# Minibinder mutants against a UBC-like protein

The target was a eukaryotic UBC-like protein.

Target sequence: MAKVPRNFRLLEELEKGEKGIGGGVCSYGLADGDDITMSNWNGTIIGPLHTVHENRIYSLKIHCDEQYPDRPPLVSFLSKINLTCVNPANGQVDNTKVGCLNGWKREYTLETVLTELRKEMIAPQNKKTPQPPEGTLF

Starting binder: GVEAAARLLVDVYKNESPETFRAAFQRILEGMSDEDGMEVLKQLLKKYQLDKEYAEIAAEVKFEDMRRRRAARAQ

The two are predicted to dock like this:
């Protein structure tokens, strides 16, 4: 199977993000639509029902370096959140604690990442963990 | 249509310079919808599997076209 170049993969992901992903509970797009390298992205996750995250809107930043998609993106929450996979000091996601980031494969996408982060919010260890005040930022 | 455009661009890829390919794709995109242009790009990369240099050029051209279309809508 031929490997598509980085810029095509990111353009394909941009198109999908504009059409909608994750049943509307996750979204992403370029942080700067004029960034020809398509390196910096914004993401949002809506907190899942029946968790302490319910109805909260989480903003994230995502960085795809020059080796993406052969290397995983760098992901940080901007909205304060208490999750086992997130550094409480700065919001950076610990790749070793998120399955798709720890065992990254080039067929995984930004949608994969946001979807798995949302699943972490539902996980038993995070589902009821007290959270910082809604709307606060790192 | 989309298949005819893709076949034309594959012929350019096989017989012409990267600069000629870039110019050809730019002109083809001017004559089609944003959605059809994206489909042409997908065929070039997934069905016809252009080499890396041309695949990168094709994606650059399509992204620049999307940016131009966005700028035009902002008017």
């Amino acid at each position: 199977m031929a490997k598509v170049p980085r810029n095509f993969r990111l353009l394909e992901e941009l198109e999908k993000g504009e059409k909608g992903i994750g049943g509307g509970v996750c979204s992403y797009g370029l942080a700067d639509g004029d960034d020809i390298t398509m390196s910096n992205w914004n993401g949002t996750i809506i907190g899942p029902l029946h968790t302490v995250h319910e109805n909260r809107i989480y903003s994230l930043k995502i960085h795809c370096d020059e080796q993406y998609p052969d290397r995983p993106p760098l992901v940080s929450f901007l909205s304060k959140i208490n999750l086992t996979c997130v550094n409480p000091a700065n919001g950076q996601v610990d790749n070793t604690k998120v399955g798709c980031l720890n065992g990254w494969k080039r067929e995984y996408t930004l949608e994969t990442v946001l979807t798995e982060l949302r699943k972490e919010m539902i996980a038993p260890q995070n589902k009821k963990t007290p959270q910082p005040p809604e709307g606060t930022l790192f | 249509g989309v298949e005819a455009a893709a076949r034309l661009l594959v012929d350019v890829y096989k017989n012409e310079s990267p600069e000629t390919f870039r110019a050809a794709f730019q002109r083809i995109l001017e004559g089609m919808s944003d959605e059809d242009g994206m489909e042409v790009l997908k065929q070039l990369l997934k069905k016809y599997q252009l080499d890396k240099e041309y695949a990168e050029i094709a994606a650059e051209v399509k992204f620049e076209d999307m940016r131009r279309r966005r700028a035009a809508r902002a008017q």

Binding was never measured, and every structure and outcome described here is a computed prediction.

1. The first mutant changed binder alanine 59 to isoleucine in helix 4, where the alanine lay against target Asn7 and Phe8. Predicted affinity rose over the starting design, and the mutant became the incumbent. Ile59 kept both contacts and added target Pro5, probably filling space that a methyl group left empty. Salt bridges along binder helix 3 also rearranged.

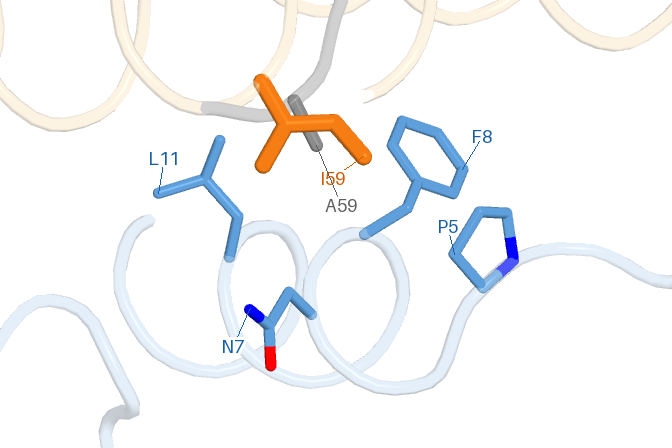
Alanine 59 (gray) to isoleucine (orange), with target Pro5, Asn7, Phe8 and Leu11 in blue. Each close-up shows one of several predicted models, with close polar atoms joined by dashes; only those that persist from model to model count as bonds in the text.

2. Methionine 38 to tyrosine altered a residue of binder helix 3 that rested on target Phe8, Leu11, Glu12 and Glu15. The mutant was far inferior by the score and was dropped. It could not be placed reliably on the target, perhaps because a rigid ring did not fit where flexible methionine had.

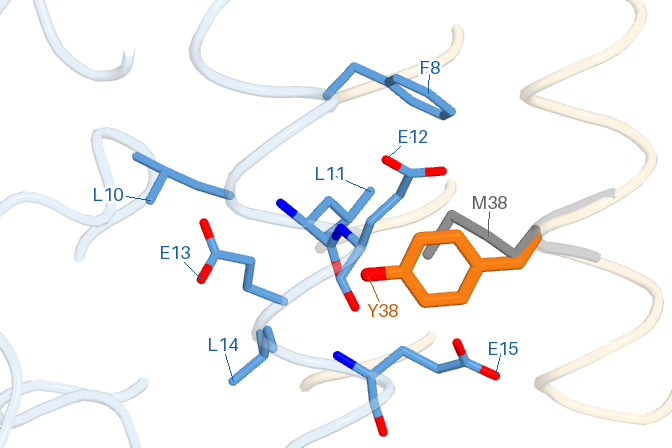
Methionine 38 to tyrosine, overlaid on the earlier design's pose, near target Phe8, Leu11, Glu12 and Glu15.

3. Glutamate 35 to aspartate shortened a helix 3 side chain that formed a salt bridge with target Lys19. Predicted affinity was about level, and the incumbent stayed. The aspartate approached the like charge of target Glu15 but kept the bridge, which may explain the tolerance.

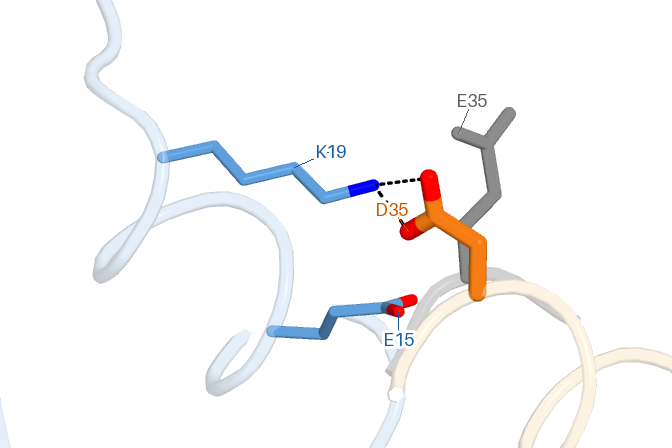
Glutamate 35 to aspartate, with target Glu15 and Lys19.

4. Binder helix 3 took two substitutions, aspartate 34 to serine and lysine 42 to arginine. The aspartate had sat near the like-charged target Glu18, and the lysine against target Phe8. Superior by the score, this mutant became the incumbent. Ser34 hydrogen-bonded to target Glu15, while Arg42 stayed on Phe8 and formed a salt bridge with target Glu12. Either reduced repulsion or the new polar contacts could have helped.

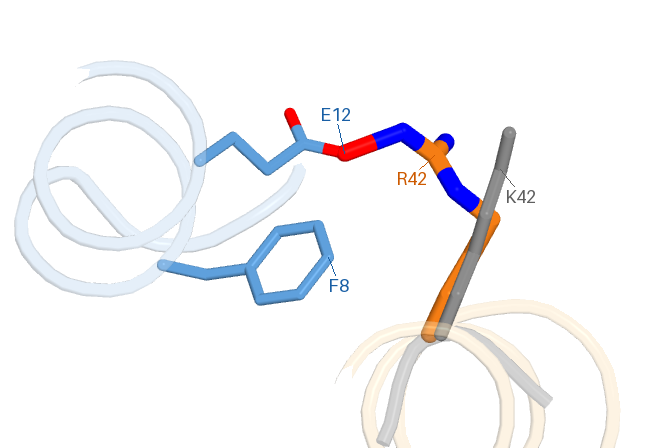
Lysine 42 to arginine, with target Phe8 and Glu12.

5. Lysine 62 to histidine and arginine 67 to asparagine came together in helix 4. The lysine had touched target Leu11 and paired with target Glu15, and the arginine had paired with target Asp34. Predicted affinity fell sharply, and neither was kept. His62 still met Leu11 and Asn67 hydrogen-bonded to the backbone of target Gly33, but both salt bridges were gone. Removing positive charges opposite this acidic surface was the likely cost, though the share of each was unclear.

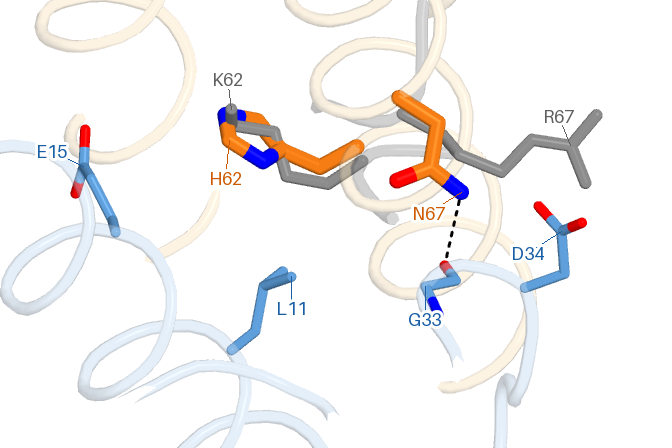
Lysine 62 to histidine and arginine 67 to asparagine, with target Leu11, Glu15, Gly33 and Asp34.

6. Serine 34 to alanine removed the binder hydroxyl that bonded to target Glu15. By the score the mutant was roughly equal to the incumbent, which kept its serine. Ala34 only grazed Glu15, suggesting that the hydrogen bond was worth little.

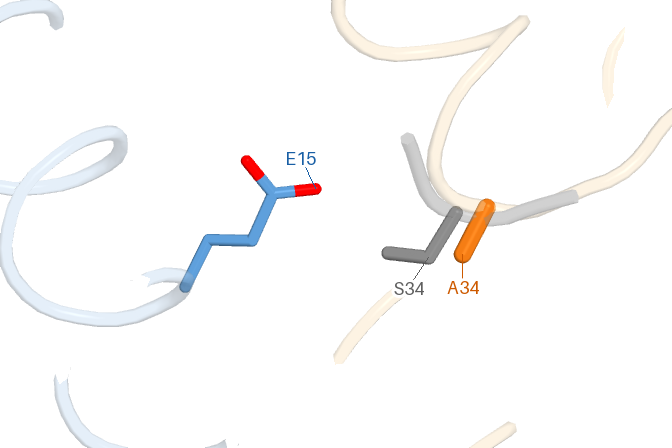
Serine 34 to alanine, beside target Glu15.

7. Methionine 66 to isoleucine changed a helix 4 residue lying on target Leu14 and Glu15. Predicted affinity rose, and the substitution was carried forward. Ile66 also reached target Leu11 and Glu18, and binder Phe63 regained contact with Leu14. The branched side chain seemed to tighten packing around the target's leucines.

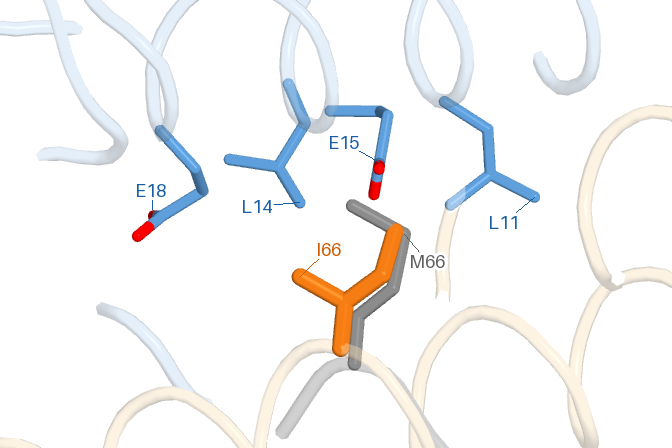
Methionine 66 to isoleucine, with target Leu11, Leu14, Glu15 and Glu18.

8. Next came phenylalanine 63 to lysine in helix 4. The ring had nestled among target Leu11, Leu14, Leu30, Asp34, Asp35, Ile36 and Met38. A steep fall in predicted affinity left the incumbent in place. No dependable binding arrangement emerged, plausibly because burying a charge in this largely hydrophobic pocket is costly.

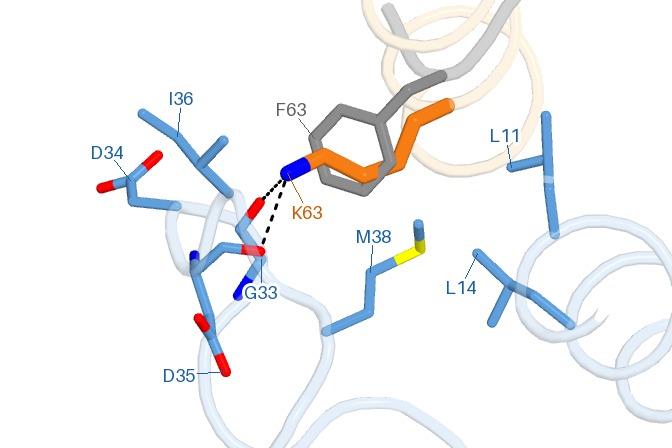
Phenylalanine 63 to lysine, with target Leu11, Leu14, Ile36 and Met38.

9. This mutant combined leucine 45 to isoleucine in helix 3 with arginine 67 to lysine in helix 4. The leucine had touched target Phe8, and the arginine had formed a salt bridge with target Asp34. The pair was superior by the score, and both entered the incumbent. Ile45 added target Val4, while Lys67 kept the bridge and settled against target Gly33 and Asp34. Closer packing at either site could account for the gain.

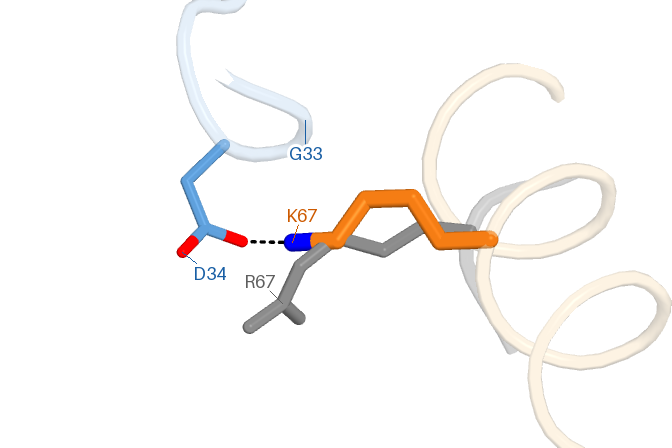
Arginine 67 to lysine, with target Gly33 and Asp34.

10. Glutamate 35 to tryptophan in helix 3 accompanied arginine 70 to tyrosine in helix 4. The old residues had formed salt bridges with target Lys19 and Glu18, respectively. Predicted affinity fell a long way, and both substitutions were discarded. Trp35 merely brushed target Glu15, and Tyr70 lay on Glu18 without a charge to pair with it. Aromatic bulk was apparently a poor replacement for charge at one or both sites.

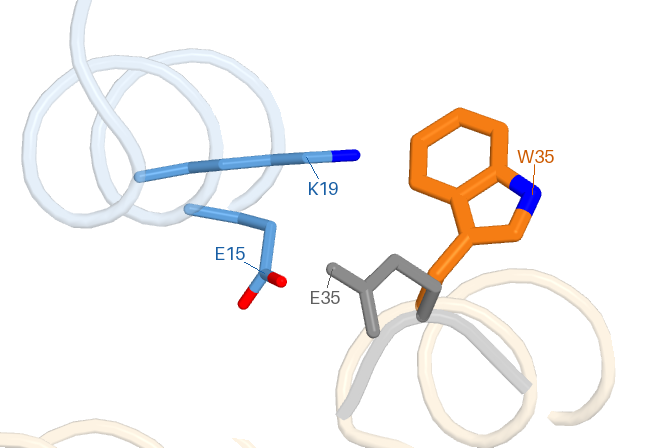
Glutamate 35 to tryptophan, with target Glu15 and Lys19.

11. Isoleucine 45 to glutamine was tested with glutamate 60 to arginine. The isoleucine had covered target Val4 and Phe8, and the glutamate, in helix 4, had leaned on target Ile36. The mutant was inferior by the score and was set aside. Gln45 kept only Phe8, and Arg60 hardly reached Ile36, so lost packing at either position may have been responsible.

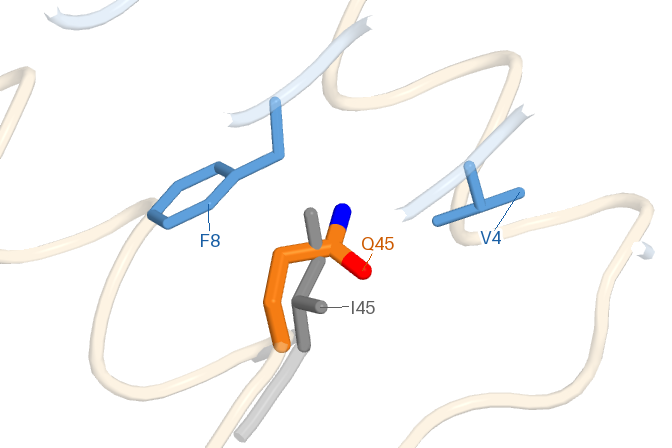
Isoleucine 45 to glutamine, with target Val4 and Phe8.

12. Isoleucine 59 to alanine restored the starting residue at a position that now contacted target Val4, Asn7 and Phe8. Predicted affinity fell heavily, so isoleucine stayed. Ala59 made only glancing contact with target Asn7 and Leu11, supporting the idea that this site needed hydrophobic bulk.

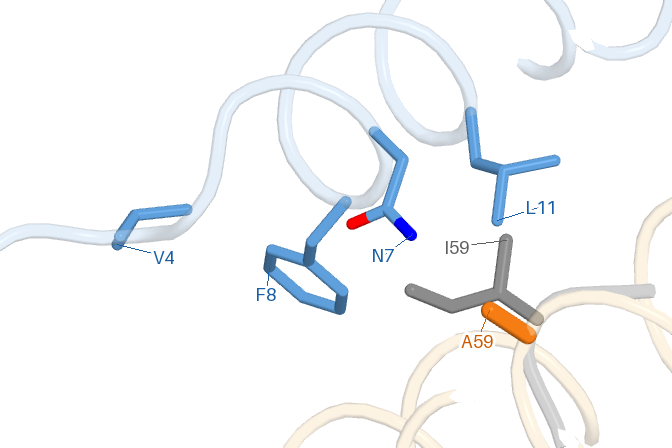
Isoleucine 59 to alanine, with target Val4, Asn7, Phe8 and Leu11.

13. Lysine 52 to glutamate reversed the charge of a helix 4 residue that scarcely reached target Met1. The mutant was superior by the score and replaced the incumbent. Glu52 only skimmed target Met1 and Val4, so the contacts did not explain the gain.

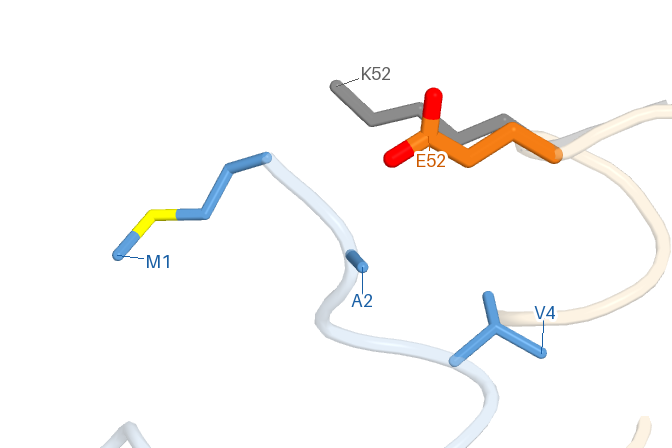
Lysine 52 to glutamate, with target Met1, Ala2 and Val4.

14. Lysine 62 to tyrosine exchanged the side chain that lay on target Leu11 and paired with target Glu15. Predicted affinity fell far below that of the incumbent, which was retained. Tyr62 kept Leu11 but lost the salt bridge, as histidine had, suggesting that the charge mattered. New bridges from binder Arg42 and Lys46 evidently did not compensate.

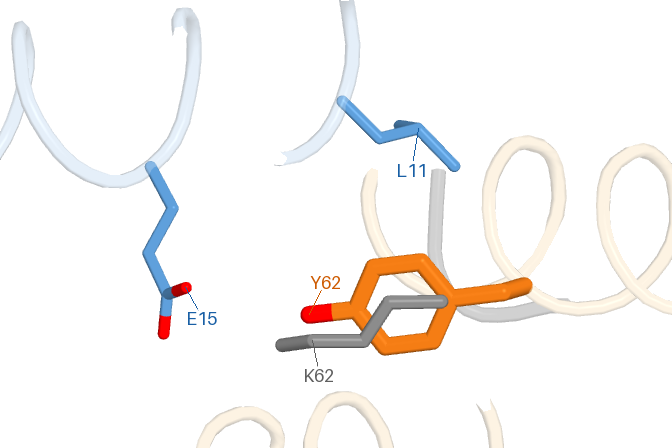
Lysine 62 to tyrosine, with target Leu11 and Glu15.

15. Lysine 62 to tyrosine was repeated alongside lysine 67 to arginine. These lysines had paired with target Glu15 and Asp34, respectively. The mutant was inferior by the score and was not adopted. Arg67 preserved its salt bridge, while Tyr62 again lacked one, the probable cause of the fall. The penalty was milder than with tyrosine alone, for no reason evident in the contacts.

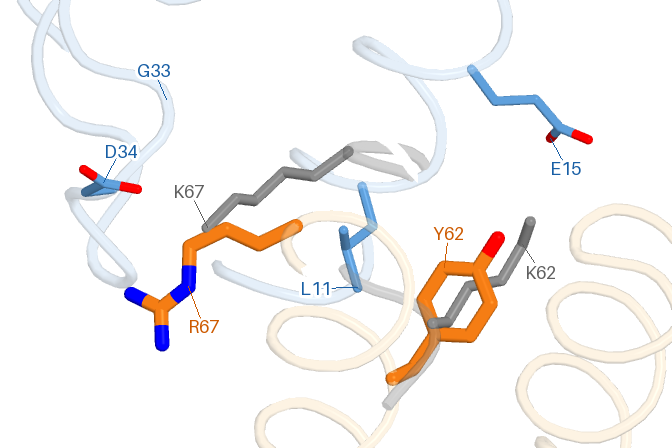
Lysine 62 to tyrosine and lysine 67 to arginine, with target Leu11, Glu15, Gly33 and Asp34.

16. Phenylalanine 63 to tyrosine added a hydroxyl to the ring seated among target Leu11, Leu14, Leu30 and the loop from Asp34 to Met38. Predicted affinity fell sharply, and the incumbent stood. Tyr63 hydrogen-bonded to the backbone of target Gly33 and Asp35, but binder Lys62 lost its salt bridge. The new bonds may not have repaid the cost of accommodating a polar group in the pocket.

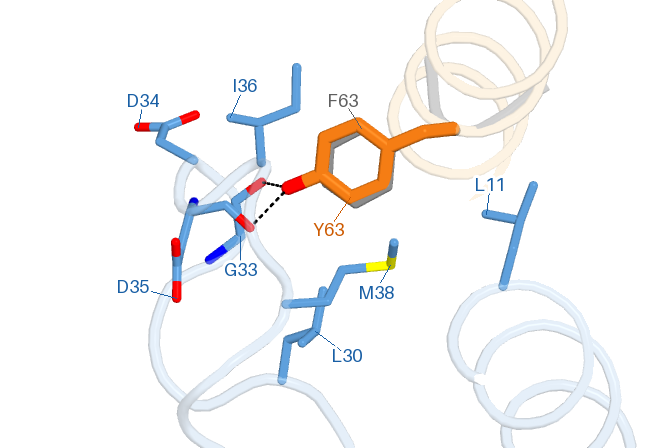
Phenylalanine 63 to tyrosine, with target Leu11, Leu30, Gly33, Asp35 and Ile36.

The best design was mutant 13, far superior to the start by the score and with a confidently modelled interface. It carried the new residues Ser34, Arg42, Ile45, Glu52, Ile59, Ile66 and Lys67.

Final binder: GVEAAARLLVDVYKNESPETFRAAFQRILEGMSSEDGMEVLRQLIKKYQLDEEYAEIAIEVKFEDIKRRRAARAQ

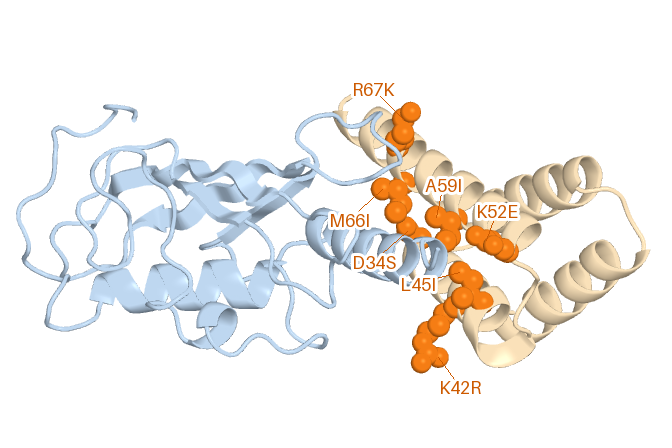
The final complex, with the target pale blue, the binder pale orange and side chains that differ from the start as orange spheres.

Overall, the predictions favored a hydrophobic face on binder helices 3 and 4, laid against target Val4, Phe8, Leu11 and Leu14. Single substitutions supported phenylalanine at binder position 63 for the pocket, flexible methionine at 38, and isoleucine at 59 and 66. Isoleucine at 45 fitted the pattern but was tested only in pairs.

Around that face, the predictions favored complementary charges, most clearly binder Lys62 opposite target Glu15. Paired substitutions gave weaker support for basic residues at binder positions 67 and 70, facing target Asp34 and Glu18, and for an acid at 35, facing target Lys19. Binder position 34 accepted serine or alanine, and glutamate was preferred to lysine at 52. The changes to avoid, by the same predictions, were tyrosine at 38 or 62, alanine at 59, and a charge or hydroxyl at 63.